Q: The target is a CDGSH iron-sulfur domain-containing protein from Sphingobacteriaceae: MTKTKLTINENGSLRVEGEFEIVDKNGTPYGLDGRTVVSICRCGLSSKKPFCDGSHKGHFEHEAIAFDLPPKK

The starting nanobody, numbered sequentially, is: QVQLVESGGGLVQPGGSLRLSCAASGFTSNISVMAWFRQAPGKEREGVSWLNVRYGITTYVDSVKDRFTISRHNANNTVYLQMNMLKPEDTAIYYCAAVDANAVLDGNDEYSYWGQGTQVTVSS

Folding the sequences together gives this model.
Amino acid sequence: MTKTKLTINENGSLRVEGEFEIVDKNGTPYGLDGRTVVSICRCGLSSKKPFCDGSHKGHFEHEAIAFDLPPKK
Amino acid sequence: QVQLVESGGGLVQPGGSLRLSCAASGFTSNISVMAWFRQAPGKEREGVSWLNVRYGITTYVDSVKDRFTISRHNANNTVYLQMNMLKPEDTAIYYCAAVDANAVLDGNDEYSYWGQGTQVTVSS
Repeated sequence: MTKTKLTINENGSLRVEGEFEIVDKNGTPYGLDGRTVVSICRCGLSSKKPFCDGSHKGHFEHEAIAFDLPPKK
Repeated sequence: QVQLVESGGGLVQPGGSLRLSCAASGFTSNISVMAWFRQAPGKEREGVSWLNVRYGITTYVDSVKDRFTISRHNANNTVYLQMNMLKPEDTAIYYCAAVDANAVLDGNDEYSYWGQGTQVTVSS
């Protein structure tokens, strides 16, 4: 049993690994060609959105240190 | 495959200028970012300047801002680093690096290609 893992990279992408589906605004799946690991853009500069193309390097800053969300009501 | 070859390093007096070149050869169509790094003796390698290939957006580490300029010549796949007002603390081996968009897509968050480096020495 594999939990899907999302990793926030410092100054970089959102890495997704495990079992997942990525769909567009209409619910249509993006073709992943059998990938179980992809990187998602967080910088807004990728030419392959929603996927990362590395454009964040030198152009995006985030320390990516985890914290607790406030209590859910 | 992509190969990166740096040139243009040397010995220069404080206040002087140098222009580094990074010639890229091979299959370069997937390169999304070109960058310059440097490593001084006994120190960690640090980023110096970045160029986004698609949009032409350039950025710099604060210590070189307004003194260094990164640029690209489309016709020969060469990236330059113009270094003006050089200081002794700019002394380092300078490396060119490039990012392959396909490797990043597959979860590899490292630079895909590195040159061998060129020495820049600033001393009186």

A: All structures and effects on binding here are computed, not measured.

Q: What does phenylalanine in place of the binder's Leu105, in CDR3, do?

A: It is predicted to be harmless, with no gain. Leucine pairs backbones with target Ser39 and touches Phe51. Phenylalanine trades these contacts for a backbone hydrogen bond to Arg35 and packing against Lys48, Cys52 and Asp53, apparently an even exchange.

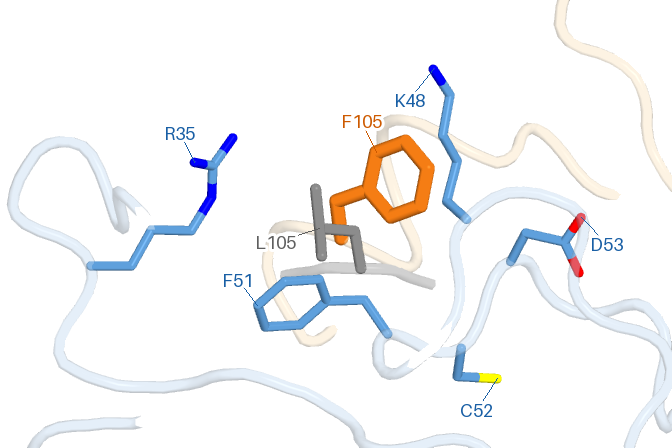
Phenylalanine (orange) in place of Leu105 (gray), with target Arg35, Lys48, Phe51, Cys52 and Asp53 in blue. Throughout, dashed lines are the polar contacts of just the one model drawn; a bond that most other predictions lack is treated as absent in the text.

Q: What about alanine in place of Trp50 and leucine in place of Asn52, in CDR2?

A: The pair is expected to hurt. Tryptophan's broad ring covers target Lys57 and Gly58, whereas alanine only grazes Lys57. Leucine touches target Ser55 and His59 but cannot make asparagine's hydrogen bond to Ser55. Either loss could be responsible.

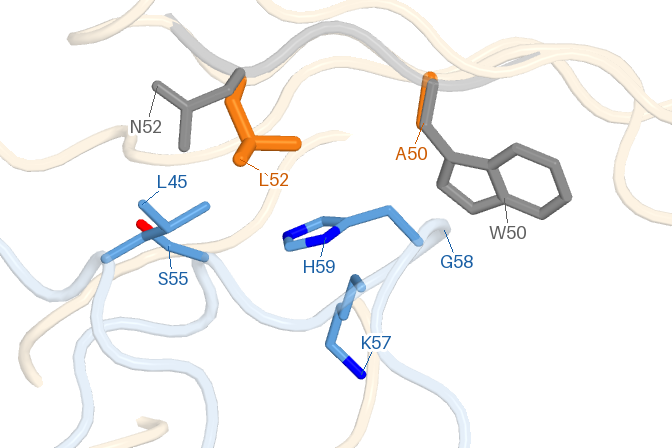
Alanine in place of Trp50 and leucine in place of Asn52, with target Ser55, Lys57, Gly58 and His59.

Q: And leucine in place of Tyr55, in CDR2?

A: This is predicted to be helpful and becomes the best design so far. Both side chains meet target Leu45, but the binder's Arg54 now hydrogen-bonds to that residue's backbone, and its Val33 shifts from target Ser55 to Lys57. The smaller hydrophobic group may let the loop settle better.

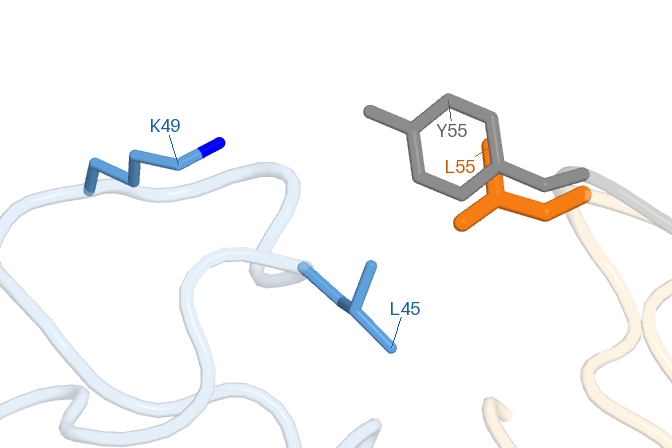
Leucine in place of Tyr55, with target Leu45 and Lys49.

Q: Building on Leu55, how does lysine in place of Ala103 fare?

A: No change is expected. Neither residue at this CDR3 position makes lasting contact with the target, so Ala103 stays.

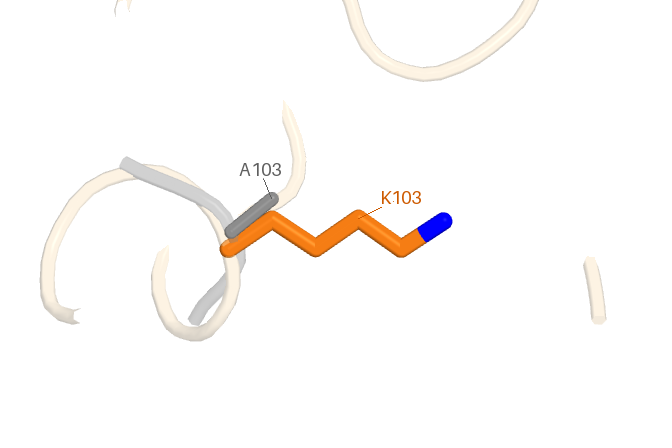
Lysine in place of Ala103, with no target residue close enough to draw.

Q: What of alanine in place of Arg54 with isoleucine in place of Leu105?

A: Together they are predicted to be harmless, but bring no advance. Alanine loses the hydrogen bond to target Leu45 and most contact with Ser47. Isoleucine preserves the Ser39 and Phe51 contacts and adds Lys48, which may compensate.

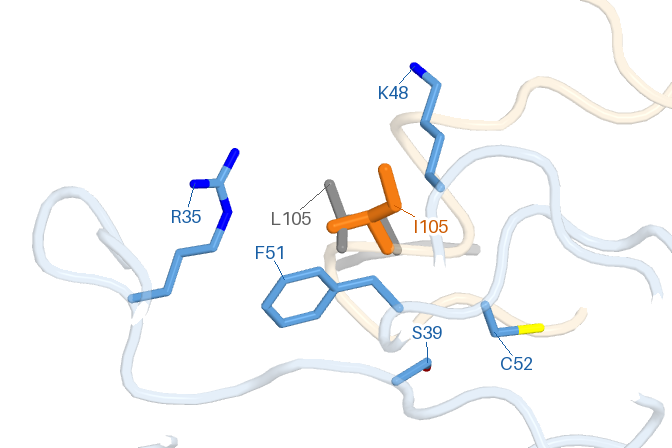
Isoleucine in place of Leu105, with target Ser39, Lys48 and Phe51.

Q: And leucine in place of Tyr111, in CDR3?

A: That is predicted to be harmful. Tyrosine lies against target Lys57, while leucine makes no stable contact. The binder's Asp109 also loses its salt bridge to Lys57 and hydrogen bond to His56, so tyrosine may support this whole patch.

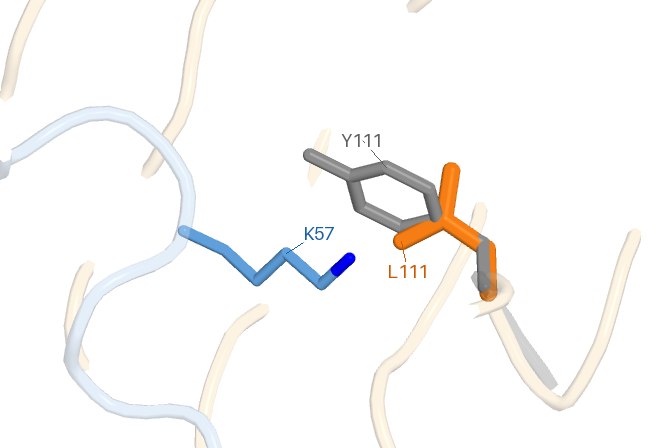
Leucine in place of Tyr111, with target Lys57.

Q: How about isoleucine in place of Leu105 with phenylalanine in place of Tyr111?

A: The combination is expected to hurt. Isoleucine contacts the target as before, and phenylalanine still meets target Lys57, so the contacts offer little explanation. Tyrosine's hydroxyl may matter, but this mutant does not isolate it.

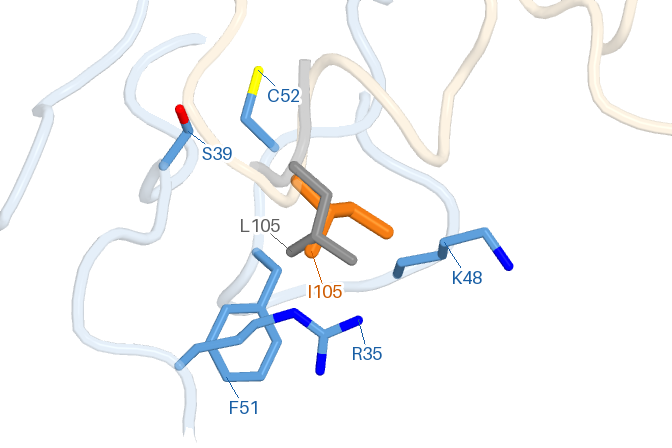
Isoleucine in place of Leu105, with target Arg35, Ser39, Lys48, Phe51 and Cys52.

Q: What happens with histidine in place of Asp109, in CDR3?

A: The mutation is predicted to be harmful. Histidine gives up aspartate's salt bridge to target Lys57 and hydrogen bond to His56. It bonds to target Ser39 instead, while the binder's Val104 and Leu105 lose their backbone bonds to that serine. An acidic group seems better suited here.

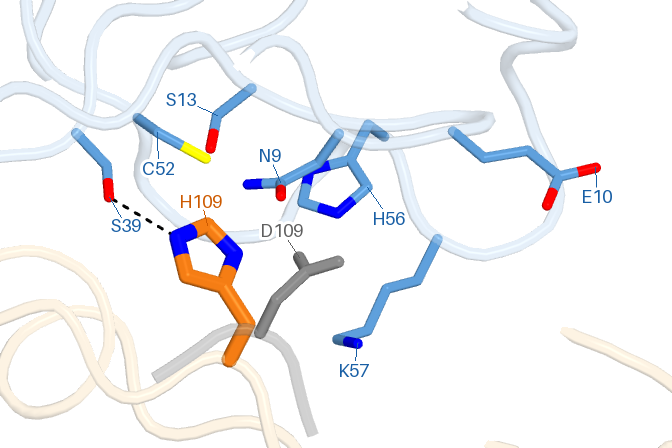
Histidine in place of Asp109, with target Asn9, Ser39, His56 and Lys57.

Q: And tryptophan in place of Asp109?

A: It is expected to hurt badly, and no reliable binding arrangement emerges. A bulky, uncharged ring probably fits poorly in the polar site aspartate occupies beside target Asn9, His56 and Lys57.

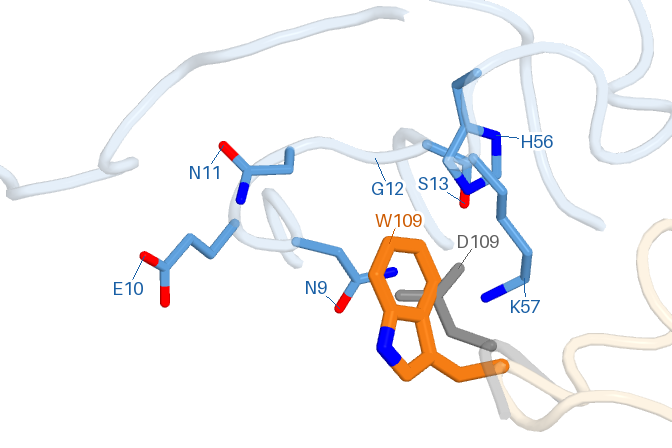
Tryptophan in place of Asp109, with target Asn9, Ser13, His56 and Lys57.

Q: What does phenylalanine in place of Val33, in CDR1, do?

A: This is predicted to be very harmful, leaving the nanobody's placement uncertain. Valine rests against target Lys57, and there may be no room for a ring.

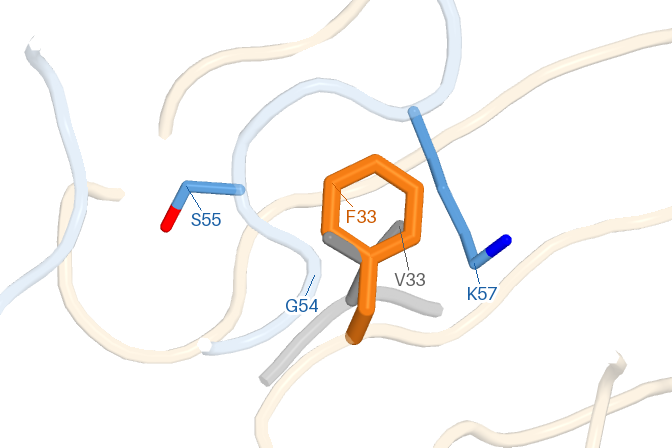
Phenylalanine in place of Val33, with target Gly54, Ser55 and Lys57.

Q: What about glutamine in place of Trp50 with histidine in place of Val104?

A: These are expected to hurt. Histidine keeps valine's target contacts and adds Lys57, but glutamine only brushes Gly58, and the binder's Asp109 loses its salt bridge. Both mutants lacking Trp50 fare worse, which suggests its ring matters, though each carries another mutation.

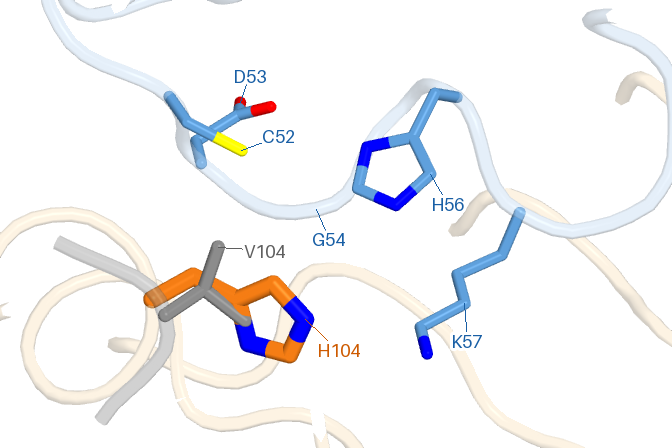
Histidine in place of Val104, with target Cys52, Asp53, Gly54 and Lys57.

Q: And aspartate in place of Asn52 with valine in place of Arg54?

A: The predicted harm is large, with no trustworthy complex. The original residues hydrogen-bond to target Ser55 and Leu45, respectively. Since an earlier mutant tolerates losing Arg54, the new charge at 52 is a suspect, but valine's branched shape could also be responsible.

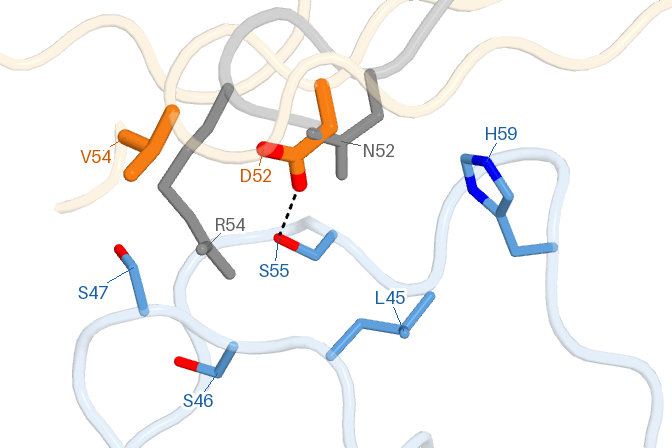
Aspartate in place of Asn52 and valine in place of Arg54, with target Leu45, Ser47 and Ser55.

Q: How does isoleucine in place of Val104, in CDR3, compare?

A: It is predicted to be harmless. Both residues bond through their backbone to target Ser39 and sit against Cys52, Asp53 and Gly54. The extra carbon adds no evident benefit, so valine stays.

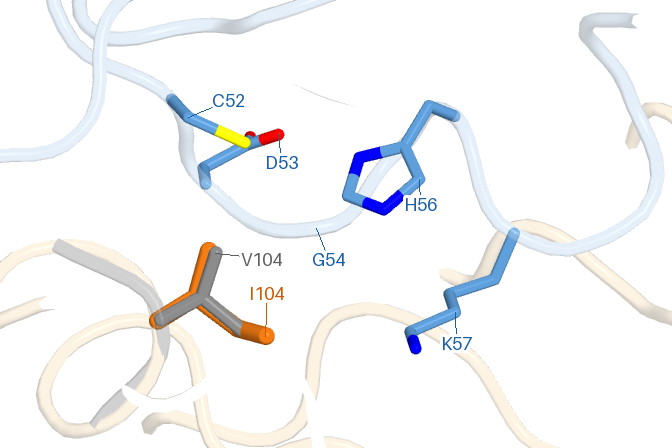
Isoleucine in place of Val104, with target Cys52, Asp53 and Gly54.

Q: And tryptophan in place of Ala101, in the same loop?

A: Expect it to hurt. Tryptophan keeps alanine's contact with target Asp53 and reaches Lys48, but the binder's Asn102 loses its hydrogen bond to Lys48, and Val33 leaves Lys57. The bulk seems to displace its neighbors.

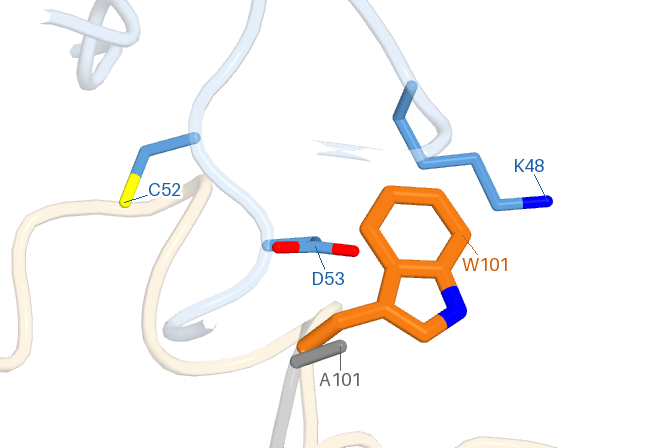
Tryptophan in place of Ala101, with target Lys48, Cys52 and Asp53.

Q: What about tyrosine in place of Thr59, in CDR2?

A: This is expected to help, and it joins Leu55 in the best design so far. Threonine's hydrogen bond to the backbone of target Gly58 disappears, while contact with Gly58 and His59 remains. A flat ring may cover them better, though the contacts alone do not explain the gain.

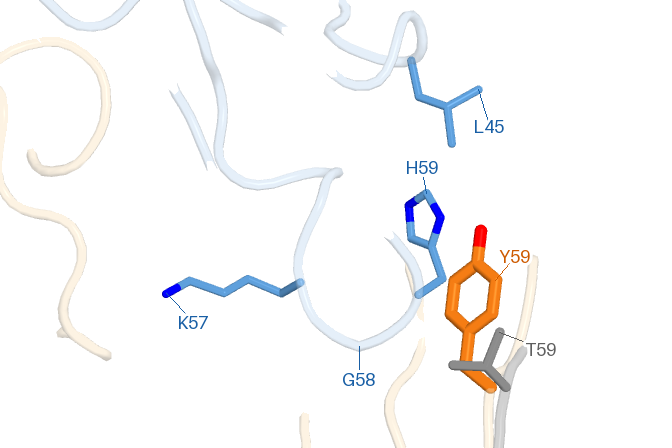
Tyrosine in place of Thr59, with target Gly58 and His59.

Q: On that design, what do arginine in place of Leu105 and glutamate in place of Asp109 do?

A: They are predicted to be helpful, and both carry forward. Arginine keeps the target's Ser39 and Phe51 contacts and adds backbone pairing with Cys52, despite lying near the positive Arg35. Glutamate loses the Lys57 salt bridge but retains hydrogen bonds to His56 and Lys57, and gains others to Asn9 and Ser13, plausibly through its longer reach. Neither mutation can be credited alone.

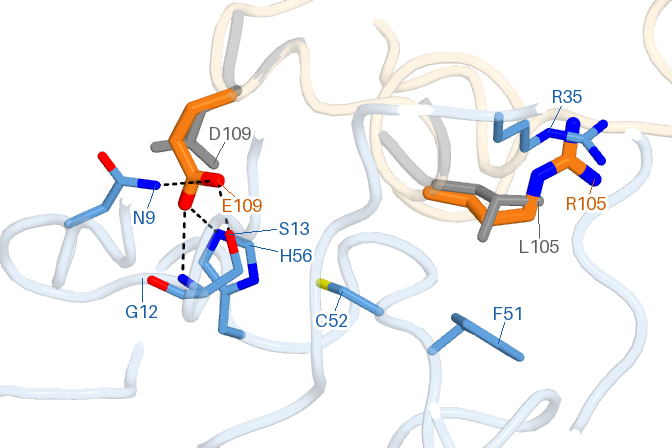
Arginine in place of Leu105 and glutamate in place of Asp109, with target Asn9, Ser13, Arg35, Cys52 and His56.

Q: And leucine in place of Gly107, in CDR3?

A: It is expected to hurt greatly. Glycine's backbone hydrogen bond to target Arg15 is lost, as is the pairing of binder Arg105 with target Cys52, and leucine merely skims Ser39. The loop may need glycine's small size or flexibility.

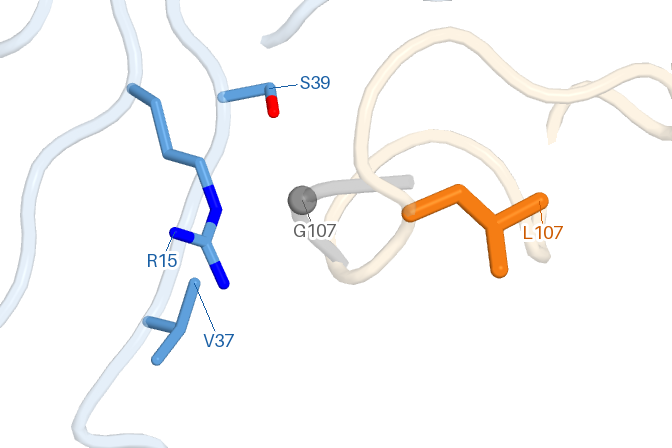
Leucine in place of Gly107, with target Arg15, Val37 and Ser39.

Q: Which design is best overall?

A: The nanobody with Leu55, Tyr59, Arg105 and Glu109 has a confidently modelled interface and is predicted to bind far better than the start: QVQLVESGGGLVQPGGSLRLSCAASGFTSNISVMAWFRQAPGKEREGVSWLNVRLGITYYVDSVKDRFTISRHNANNTVYLQMNMLKPEDTAIYYCAAVDANAVRDGNEEYSYWGQGTQVTVSS

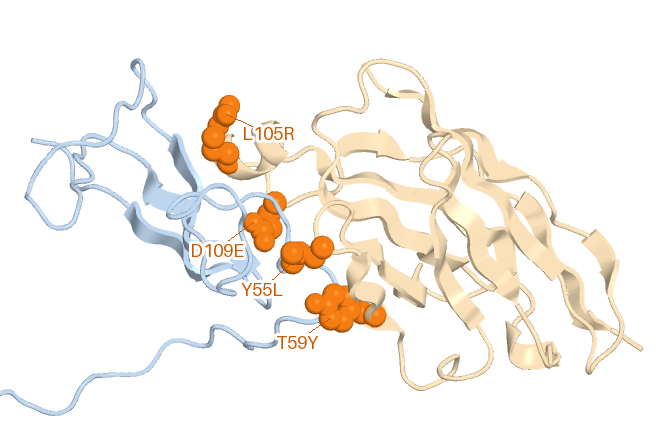
The final complex, with the target pale blue, the binder pale orange and the changed side chains as orange spheres.

Q: What does this target want from a binder?

A: The predictions favor surrounding target Lys57 with the binder's compact Val33 and aromatic Trp50 and Tyr111. In CDR2, they favor leucine at 55 against target Leu45, tyrosine at 59 over Gly58 and His59, and probably neutral, polar Asn52 beside Ser55.

In CDR3, they favor valine or isoleucine at 104, glycine at 107 and an acid at 109, with glutamate reaching target Asn9, Ser13 and His56 when paired with Arg105. Position 105 accepts varied side chains, perhaps because its hydrogen bonds come from the backbone. Large rings at binder positions 33, 101 and 109, leucine at 107 or 111, and aspartate at 52 combined with valine at 54 are all predicted to weaken binding.